User: The target is a PadR family transcriptional regulator from Lactobacillaceae: MIQDISSQILKGILQGIMLLILDQQPEYGYGLGRKLNDYGLVAIPKGTIYPLLTTMEKRGLIEGRIQSSPAGPDRKYYFITAAGITAKNEFTNEWRQLENVVNKLLDKESKK

The starting antibody Fv, numbered sequentially along each chain, is: VH: QITLKESGPTLVKPTQTLTLTCTFSGFSSSLSDIVISWIRQPPGKALEWLAYISFNGEKYYNPSLKSRLTVTKDTSKNQVVLTMTNMDPVDTATYYCARAYDGGYAYWGQGTLVTVSS VL: DIQMTQSPSSLSTSVGDRVTITCRASQDIDELLAWYQQKPGKAPKLLIYDVDVLQSGVASRFSGSGSGTDFTFTISSLQPEDVATYFCQQAKERPTTFGQGTKLEIK

In silico complex, binder last:
Amino acid sequence: MIQDISSQILKGILQGIMLLILDQQPEYGYGLGRKLNDYGLVAIPKGTIYPLLTTMEKRGLIEGRIQSSPAGPDRKYYFITAAGITAKNEFTNEWRQLENVVNKLLDKESKK
Amino acid sequence: QITLKESGPTLVKPTQTLTLTCTFSGFSSSLSDIVISWIRQPPGKALEWLAYISFNGEKYYNPSLKSRLTVTKDTSKNQVVLTMTNMDPVDTATYYCARAYDGGYAYWGQGTLVTVSS
Amino acid sequence: DIQMTQSPSSLSTSVGDRVTITCRASQDIDELLAWYQQKPGKAPKLLIYDVDVLQSGVASRFSGSGSGTDFTFTISSLQPEDVATYFCQQAKERPTTFGQGTKLEIK
Repeated sequence: MIQDISSQILKGILQGIMLLILDQQPEYGYGLGRKLNDYGLVAIPKGTIYPLLTTMEKRGLIEGRIQSSPAGPDRKYYFITAAGITAKNEFTNEWRQLENVVNKLLDKESKK
Repeated sequence: QITLKESGPTLVKPTQTLTLTCTFSGFSSSLSDIVISWIRQPPGKALEWLAYISFNGEKYYNPSLKSRLTVTKDTSKNQVVLTMTNMDPVDTATYYCARAYDGGYAYWGQGTLVTVSS
Repeated sequence: DIQMTQSPSSLSTSVGDRVTITCRASQDIDELLAWYQQKPGKAPKLLIYDVDVLQSGVASRFSGSGSGTDFTFTISSLQPEDVATYFCQQAKERPTTFGQGTKLEIK
């Protein structure tokens, strides 16, 4: 369970994480927050998630559509676009490069 | 600025058909994102959701009233129309159109009181 | 349909007091609950959605909490302009349903 990730780190990766989730299945705002919590990113405020969805939609990475929920009244569901898939893949590549750098440095730390 | 306004008769006799029109304006987003719901409130009672229609043509009706309700749209006029058949005095209420949106109804018309009496 | 039951049905209190209104759902609605204010002759005004998210332009003295079946709406310090009827609404399943309302008055 991942908790208390610094706000600076979170701001840098949250869009990428949300694109990864939306590539699996469309979600509405509250539902996306539940999915983030299920992956261990607990206590991310709705005041962080909801404005980011708006920004991602303006950038054309996702598309909002009003749809029936099987479980409830109408909701704005977000669908990943082709541009969103490209951005998701770019994020994935950037993350793996960063992970590689950090892991090399962590390996040196353990040899001290 | 987003606005909604209900129009139609204020007095209807029992058994007649009620037709109400919701005219909307000021939306800056794609019209395909706009969902209009009809909601009524009998005097002194709880709000009751009736129906909705999206610009994509999806429609849903309250199951308790489904046989009496029809909702349609006219995109050229920015209008949504509710038709309710076989009106009865218990249907006396203020009728609202509201924007169906994520989490709640942020936009409401002023409402129109419809009285059903002989 | 999910029934929404509010308590109390009416409340009279003083300016500056803390006001608490409760809403109970007949079944689990997660955090998919909204609160509205309605003044006589006016349409409802959305105050809070998804349990605790303030609608734009709503004063910070209004707040909400709860999950599942039990929900609370709070006015931290009652103001004269807060005299109104307050409703909860479940947004979990169709048809969306509303509480019967709580009439708030000032002594």

Reply: Every structure and outcome here is a model's prediction, not an experimental measurement.

User: The first round is heavy A100V, in CDR-H3, where alanine only grazes target D74. True or false: it costs the binder some predicted binding.

Reply: False; it gains predicted binding and becomes the incumbent. V100 rests against target D74, heavy Y52 and S54 add hydrogen bonds to that residue, and heavy F55 meets target I66. Valine probably fills space that alanine leaves empty.

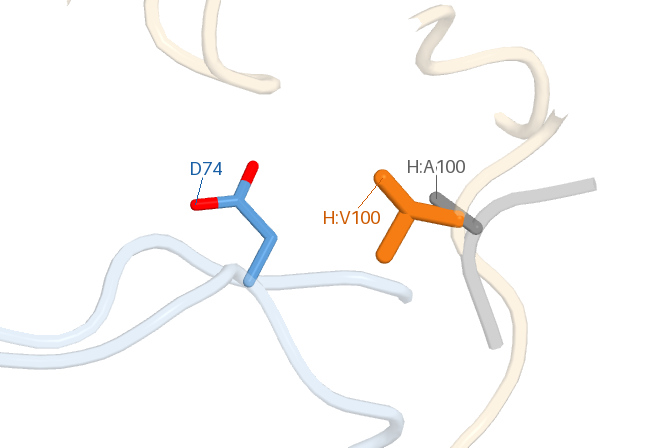
Heavy A100V beside target D74, with the old side chain gray, the new one orange and the target blue. These views use one predicted model apiece and draw its polar contacts as dashes; the text follows the consensus of the predictions, so the two can differ.

User: Light V53 lies against target K46 and Y50, while light A91 brushes target P73 and R75. Is the light V53E/A91T variant a weaker or stronger predicted partner?

Reply: Far weaker, it appears. The model cannot place this variant reliably, so no contacts explain the loss, and neither mutation can be blamed alone.

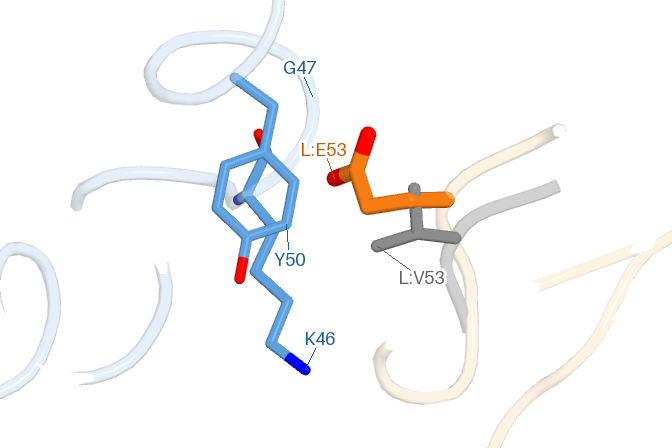
Light V53E with target K46, G47 and Y50.

User: Next, light A91T comes with heavy Y101G, whose tyrosine has no stable contact in the incumbent. In which direction does the pair push predicted binding?

Reply: Sharply upward, and both mutations are carried forward. Light T91 makes a backbone hydrogen bond with target R75, and heavy G101 skims target K76. Heavy S37 now bonds to target D74, which heavy Y52 and S54 stop bonding to, and Y52 bonds to target S68 instead. Removing a bulky ring may let the interface resettle, but the mutations' shares cannot be separated.

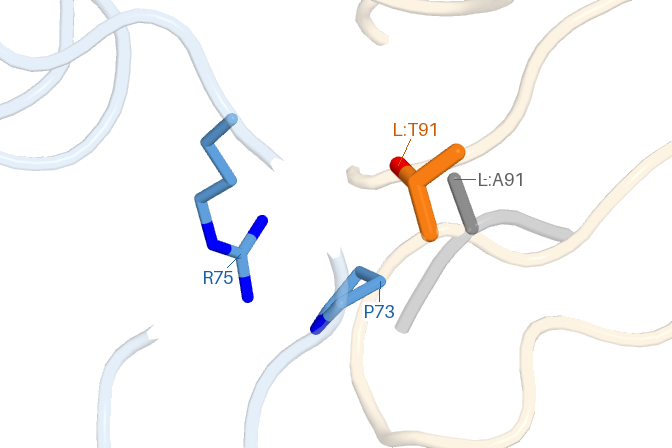
Light A91T with target P73 and R75.

User: Heavy S37, in CDR-H1, has that hydrogen bond to target D74. Would S37T strengthen the modelled grip?

Reply: Yes, it strengthens predicted binding and joins the incumbent. Threonine keeps the same bond, so the contacts don't explain the gain. Its branched side chain may hold the hydroxyl steadier.

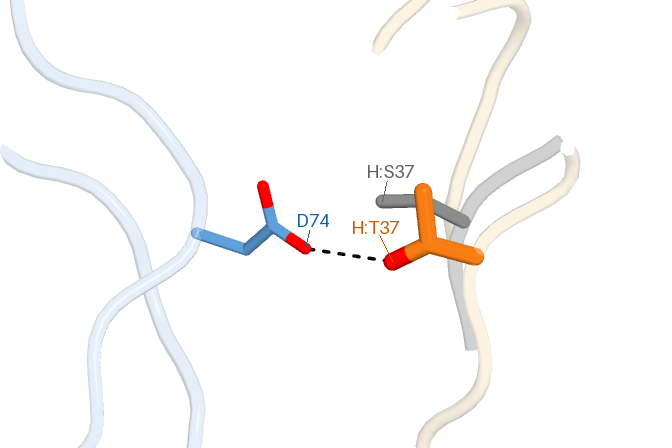
Heavy S37T beside target D74.

User: Heavy Y60 leans on target S68, and heavy Y105 both touches and hydrogen-bonds to target D74. What would you expect from heavy Y60Q/Y105N?

Reply: Expect much weaker binding. Neither replacement keeps a steady contact, and heavy T37 loses its bond to target D74, although heavy D102 gains a salt bridge with target K76. The smaller amides probably cannot cover what the rings do.

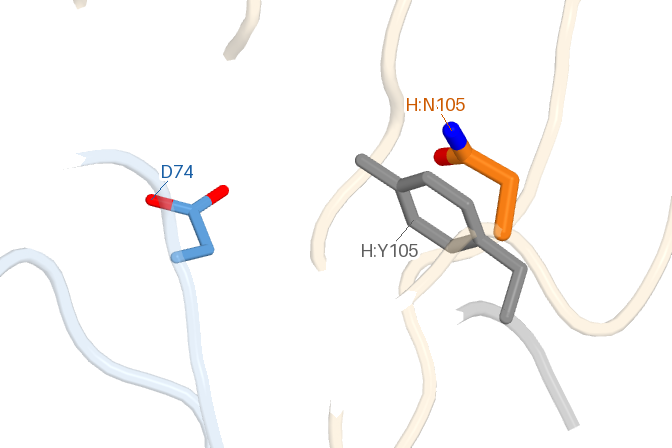
Heavy Y105N with target D74.

User: Heavy Y52, in CDR-H2, hydrogen-bonds to the side chain and backbone of target S68 and presses on target D74. Will Y52L let the binder engage more strongly in the model?

Reply: No, predicted binding is far weaker. Leucine still touches target D74 but has no hydroxyl to offer S68. Heavy S54 and F55 also lose contacts along target R65 to Q67, suggesting that the tyrosine helps seat its loop.

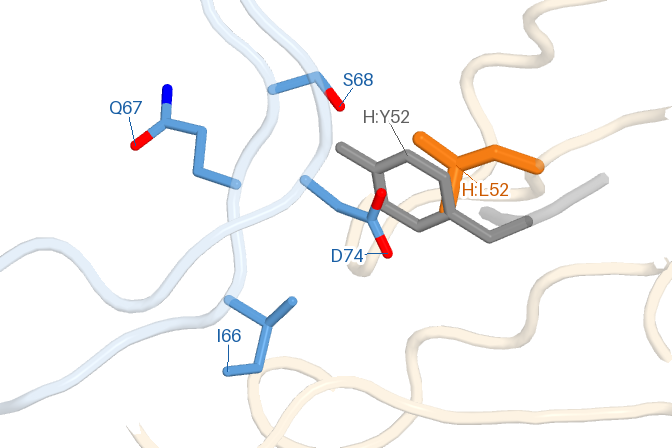
Heavy Y52L among target I66, Q67, S68 and D74.

User: Light L32, in CDR-L1, sits against target Y30. True or false: L32F costs predicted binding.

Reply: True, and the predicted loss is large. Phenylalanine reaches target Y28 and R75 as well as Y30, but heavy Y52, S54 and F55 each give up contact. The larger ring may nudge the heavy chain out of position.

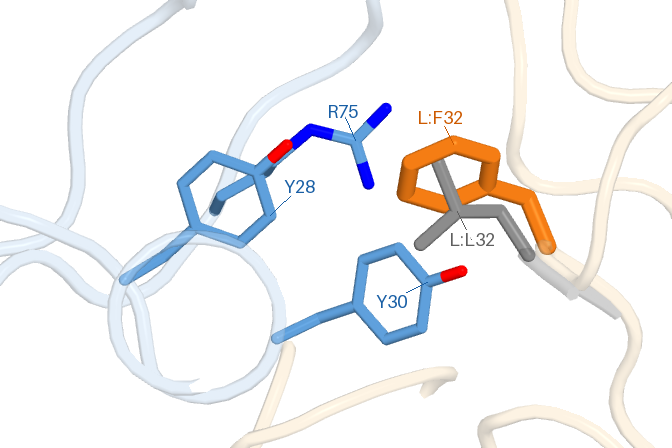
Light L32F with target Y28, Y30 and R75.

User: Heavy T37 hydrogen-bonds to target D74. Is the T37Y variant a weaker or stronger partner in the model?

Reply: Much weaker, by the prediction. Tyrosine bonds to the backbone of target D74 instead, and heavy Y52 switches its bonding from target S68 to D74. Serine, threonine and tyrosine all carry a hydroxyl, so a short reach seems to matter here.

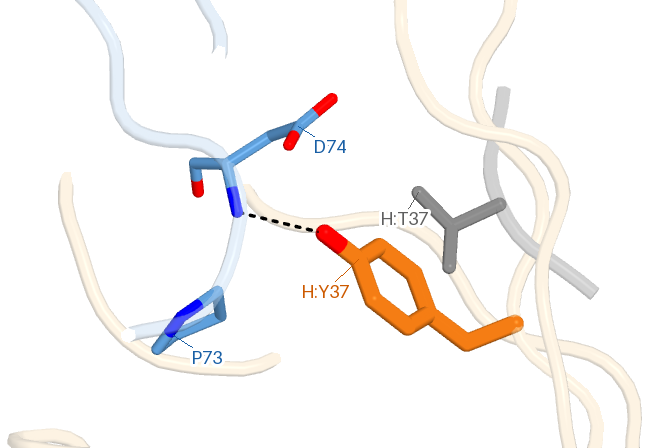
Heavy T37Y near target P73 and D74.

User: This round takes heavy Y60Q alone, replacing the ring that rests on target S68. Which way does it push predicted binding?

Reply: Steeply downward, even with heavy Y105 intact. Glutamine hardly reaches target S68, and heavy S54 and F55 lose contacts with the adjoining target strand. A new hydrogen bond from heavy E58 to target S68 apparently cannot replace the ring's packing.

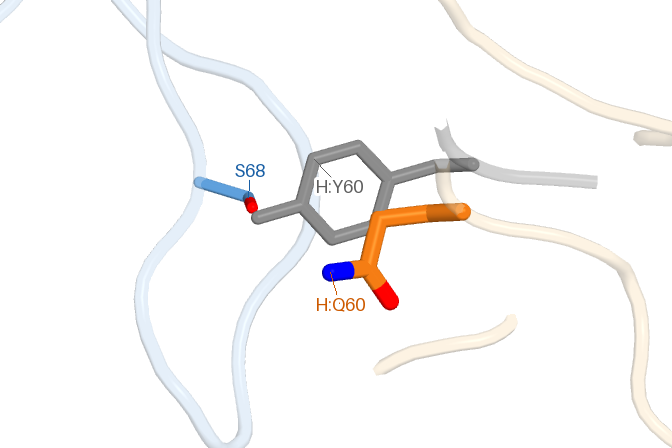
Heavy Y60Q beside target S68.

User: Back to light L32 and its contact with target Y30. Would L32Y strengthen the modelled grip?

Reply: No, it weakens the predicted grip, though less than phenylalanine does. Tyrosine touches target Y28, Y30 and R75 and hydrogen-bonds to Y28, while heavy S54 and F55 again lose contacts. That bond may partly offset the cost of an oversized side chain.

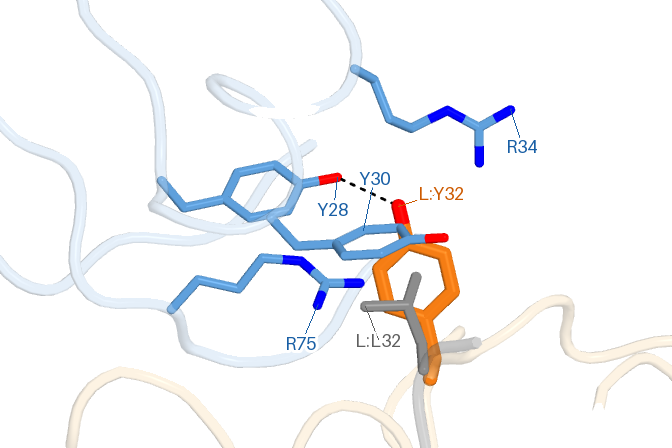
Light L32Y with target Y28, Y30, R34 and R75.

User: What would you expect if heavy Y60L put leucine where tyrosine meets target S68?

Reply: Expect far weaker binding. Leucine makes only glancing contact with target S68, and heavy Y52 loses its bond to that residue's backbone. With polar glutamine and nonpolar leucine both falling short, the position probably needs tyrosine's reach or flat face.

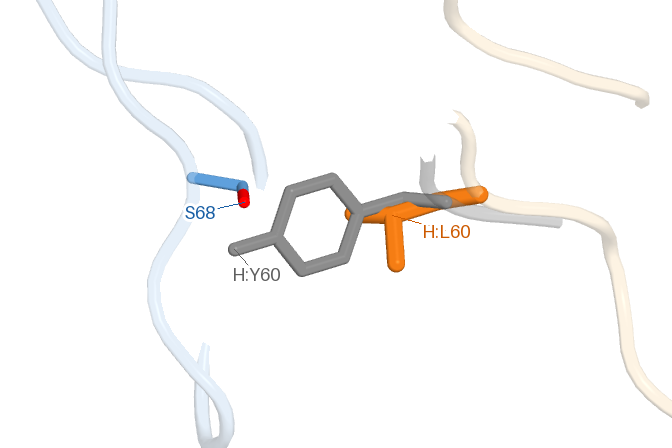
Heavy Y60L next to target S68.

User: Heavy V100 now nestles against target I66, D74 and R75. Will reverting it with V100A let the binder engage more strongly in the model?

Reply: No, less strongly, the model predicts. Alanine keeps target I66 and D74 but loses R75. This agrees with the first round: valine's extra bulk seems useful.

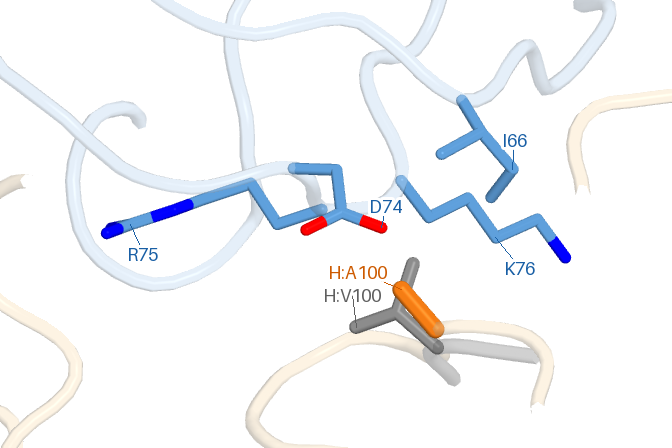
Heavy V100A among target I66, D74, R75 and K76.

User: Heavy Y105, in CDR-H3, lies against target D74 and hydrogen-bonds to it. True or false: Y105H costs predicted binding.

Reply: True, much predicted binding is lost. Histidine holds no lasting contact, and heavy T37 also lets go of target D74, which bonds to heavy Y52 and S54 instead. Like asparagine, histidine is probably too short to stand in for tyrosine.

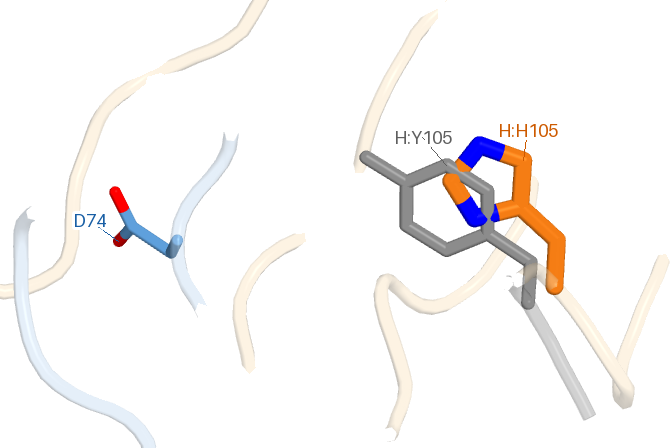
Heavy Y105H with target D74.

User: Heavy V100Y enlarges the residue touching target I66, D74 and R75. Is this variant a weaker or stronger predicted partner?

Reply: Weaker, it appears. Tyrosine meets target P73 instead, and the binder shifts, parting heavy V35 from target I66 and breaking the bond between heavy T37 and target D74. Alanine seems too small for this space and tyrosine too large.

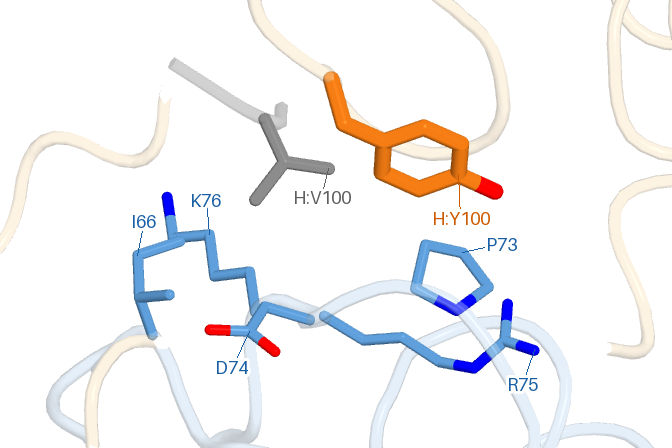
Heavy V100Y with target I66, P73, D74, R75 and K76.

User: Light K92, in CDR-L3, has a backbone hydrogen bond with target R75. In which direction does K92Q push predicted binding?

Reply: Nowhere much, so the incumbent stays. Glutamine keeps the backbone bond, which suggests that lysine's charge contributes little.

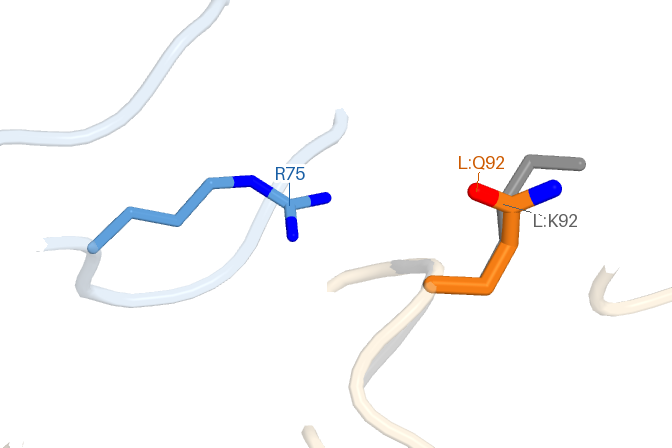
Light K92Q beside target R75.

User: Light T91 also has a backbone hydrogen bond with target R75. Would T91L strengthen the modelled grip?

Reply: No, predicted binding stays roughly where it is, and threonine is kept. Leucine preserves the bond, presumably because it does not depend on threonine's side chain.

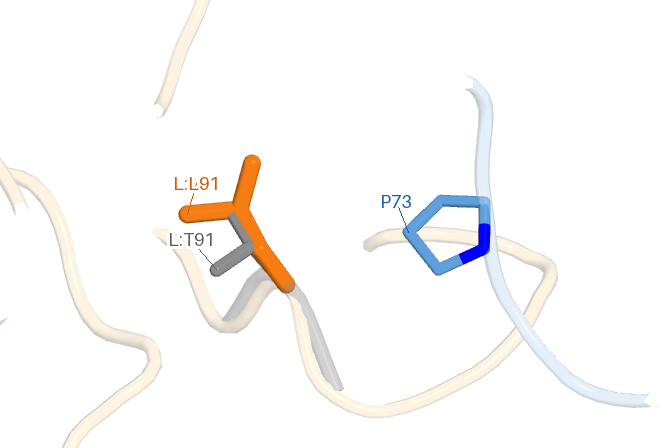
Light T91L near target P73.

User: Which design ranks best overall?

Reply: The incumbent, with heavy S37T/A100V/Y101G and light A91T, is predicted to bind far better than the start, through a confidently modelled interface. Its sequence is: VH: QITLKESGPTLVKPTQTLTLTCTFSGFSSSLSDIVITWIRQPPGKALEWLAYISFNGEKYYNPSLKSRLTVTKDTSKNQVVLTMTNMDPVDTATYYCARVGDGGYAYWGQGTLVTVSS VL: DIQMTQSPSSLSTSVGDRVTITCRASQDIDELLAWYQQKPGKAPKLLIYDVDVLQSGVASRFSGSGSGTDFTFTISSLQPEDVATYFCQQTKERPTTFGQGTKLEIK

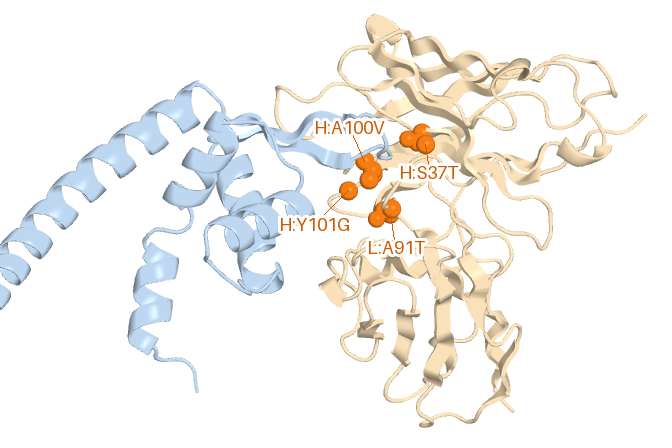
The whole final complex, with the target pale blue, the binder pale orange and side chains that differ from the start as orange spheres.

User: What does this target want from a binder?

Reply: The predictions favor a close fit around the target loop from S68 to D74. Target D74 is best served by hydroxyls from a short threonine at heavy 37 and a long tyrosine at heavy 105, with a medium-sized valine at heavy 100 alongside. Target S68 favors tyrosines at heavy 52 and 60, the former for hydrogen bonding and the latter for packing. Both seem to keep heavy S54 and F55 against the neighboring strand. Glycine at heavy 101 belongs to the best design, though its own contribution is not isolated.

On the light chain, the predictions favor leucine at 32 against target Y30. The best design also pairs acidic light E31 and D52 with target K46 and keeps light V53 against target K46 and Y50. Light 91 and 92 make backbone bonds with target R75 and tolerate some change.

The predictions argue against shortening the tyrosines at heavy 52, 60 and 105, against aromatic rings at heavy 37, heavy 100 or light 32, and, less certainly, against glutamate at light 53. A larger residue can touch more of the target and still lower predicted binding.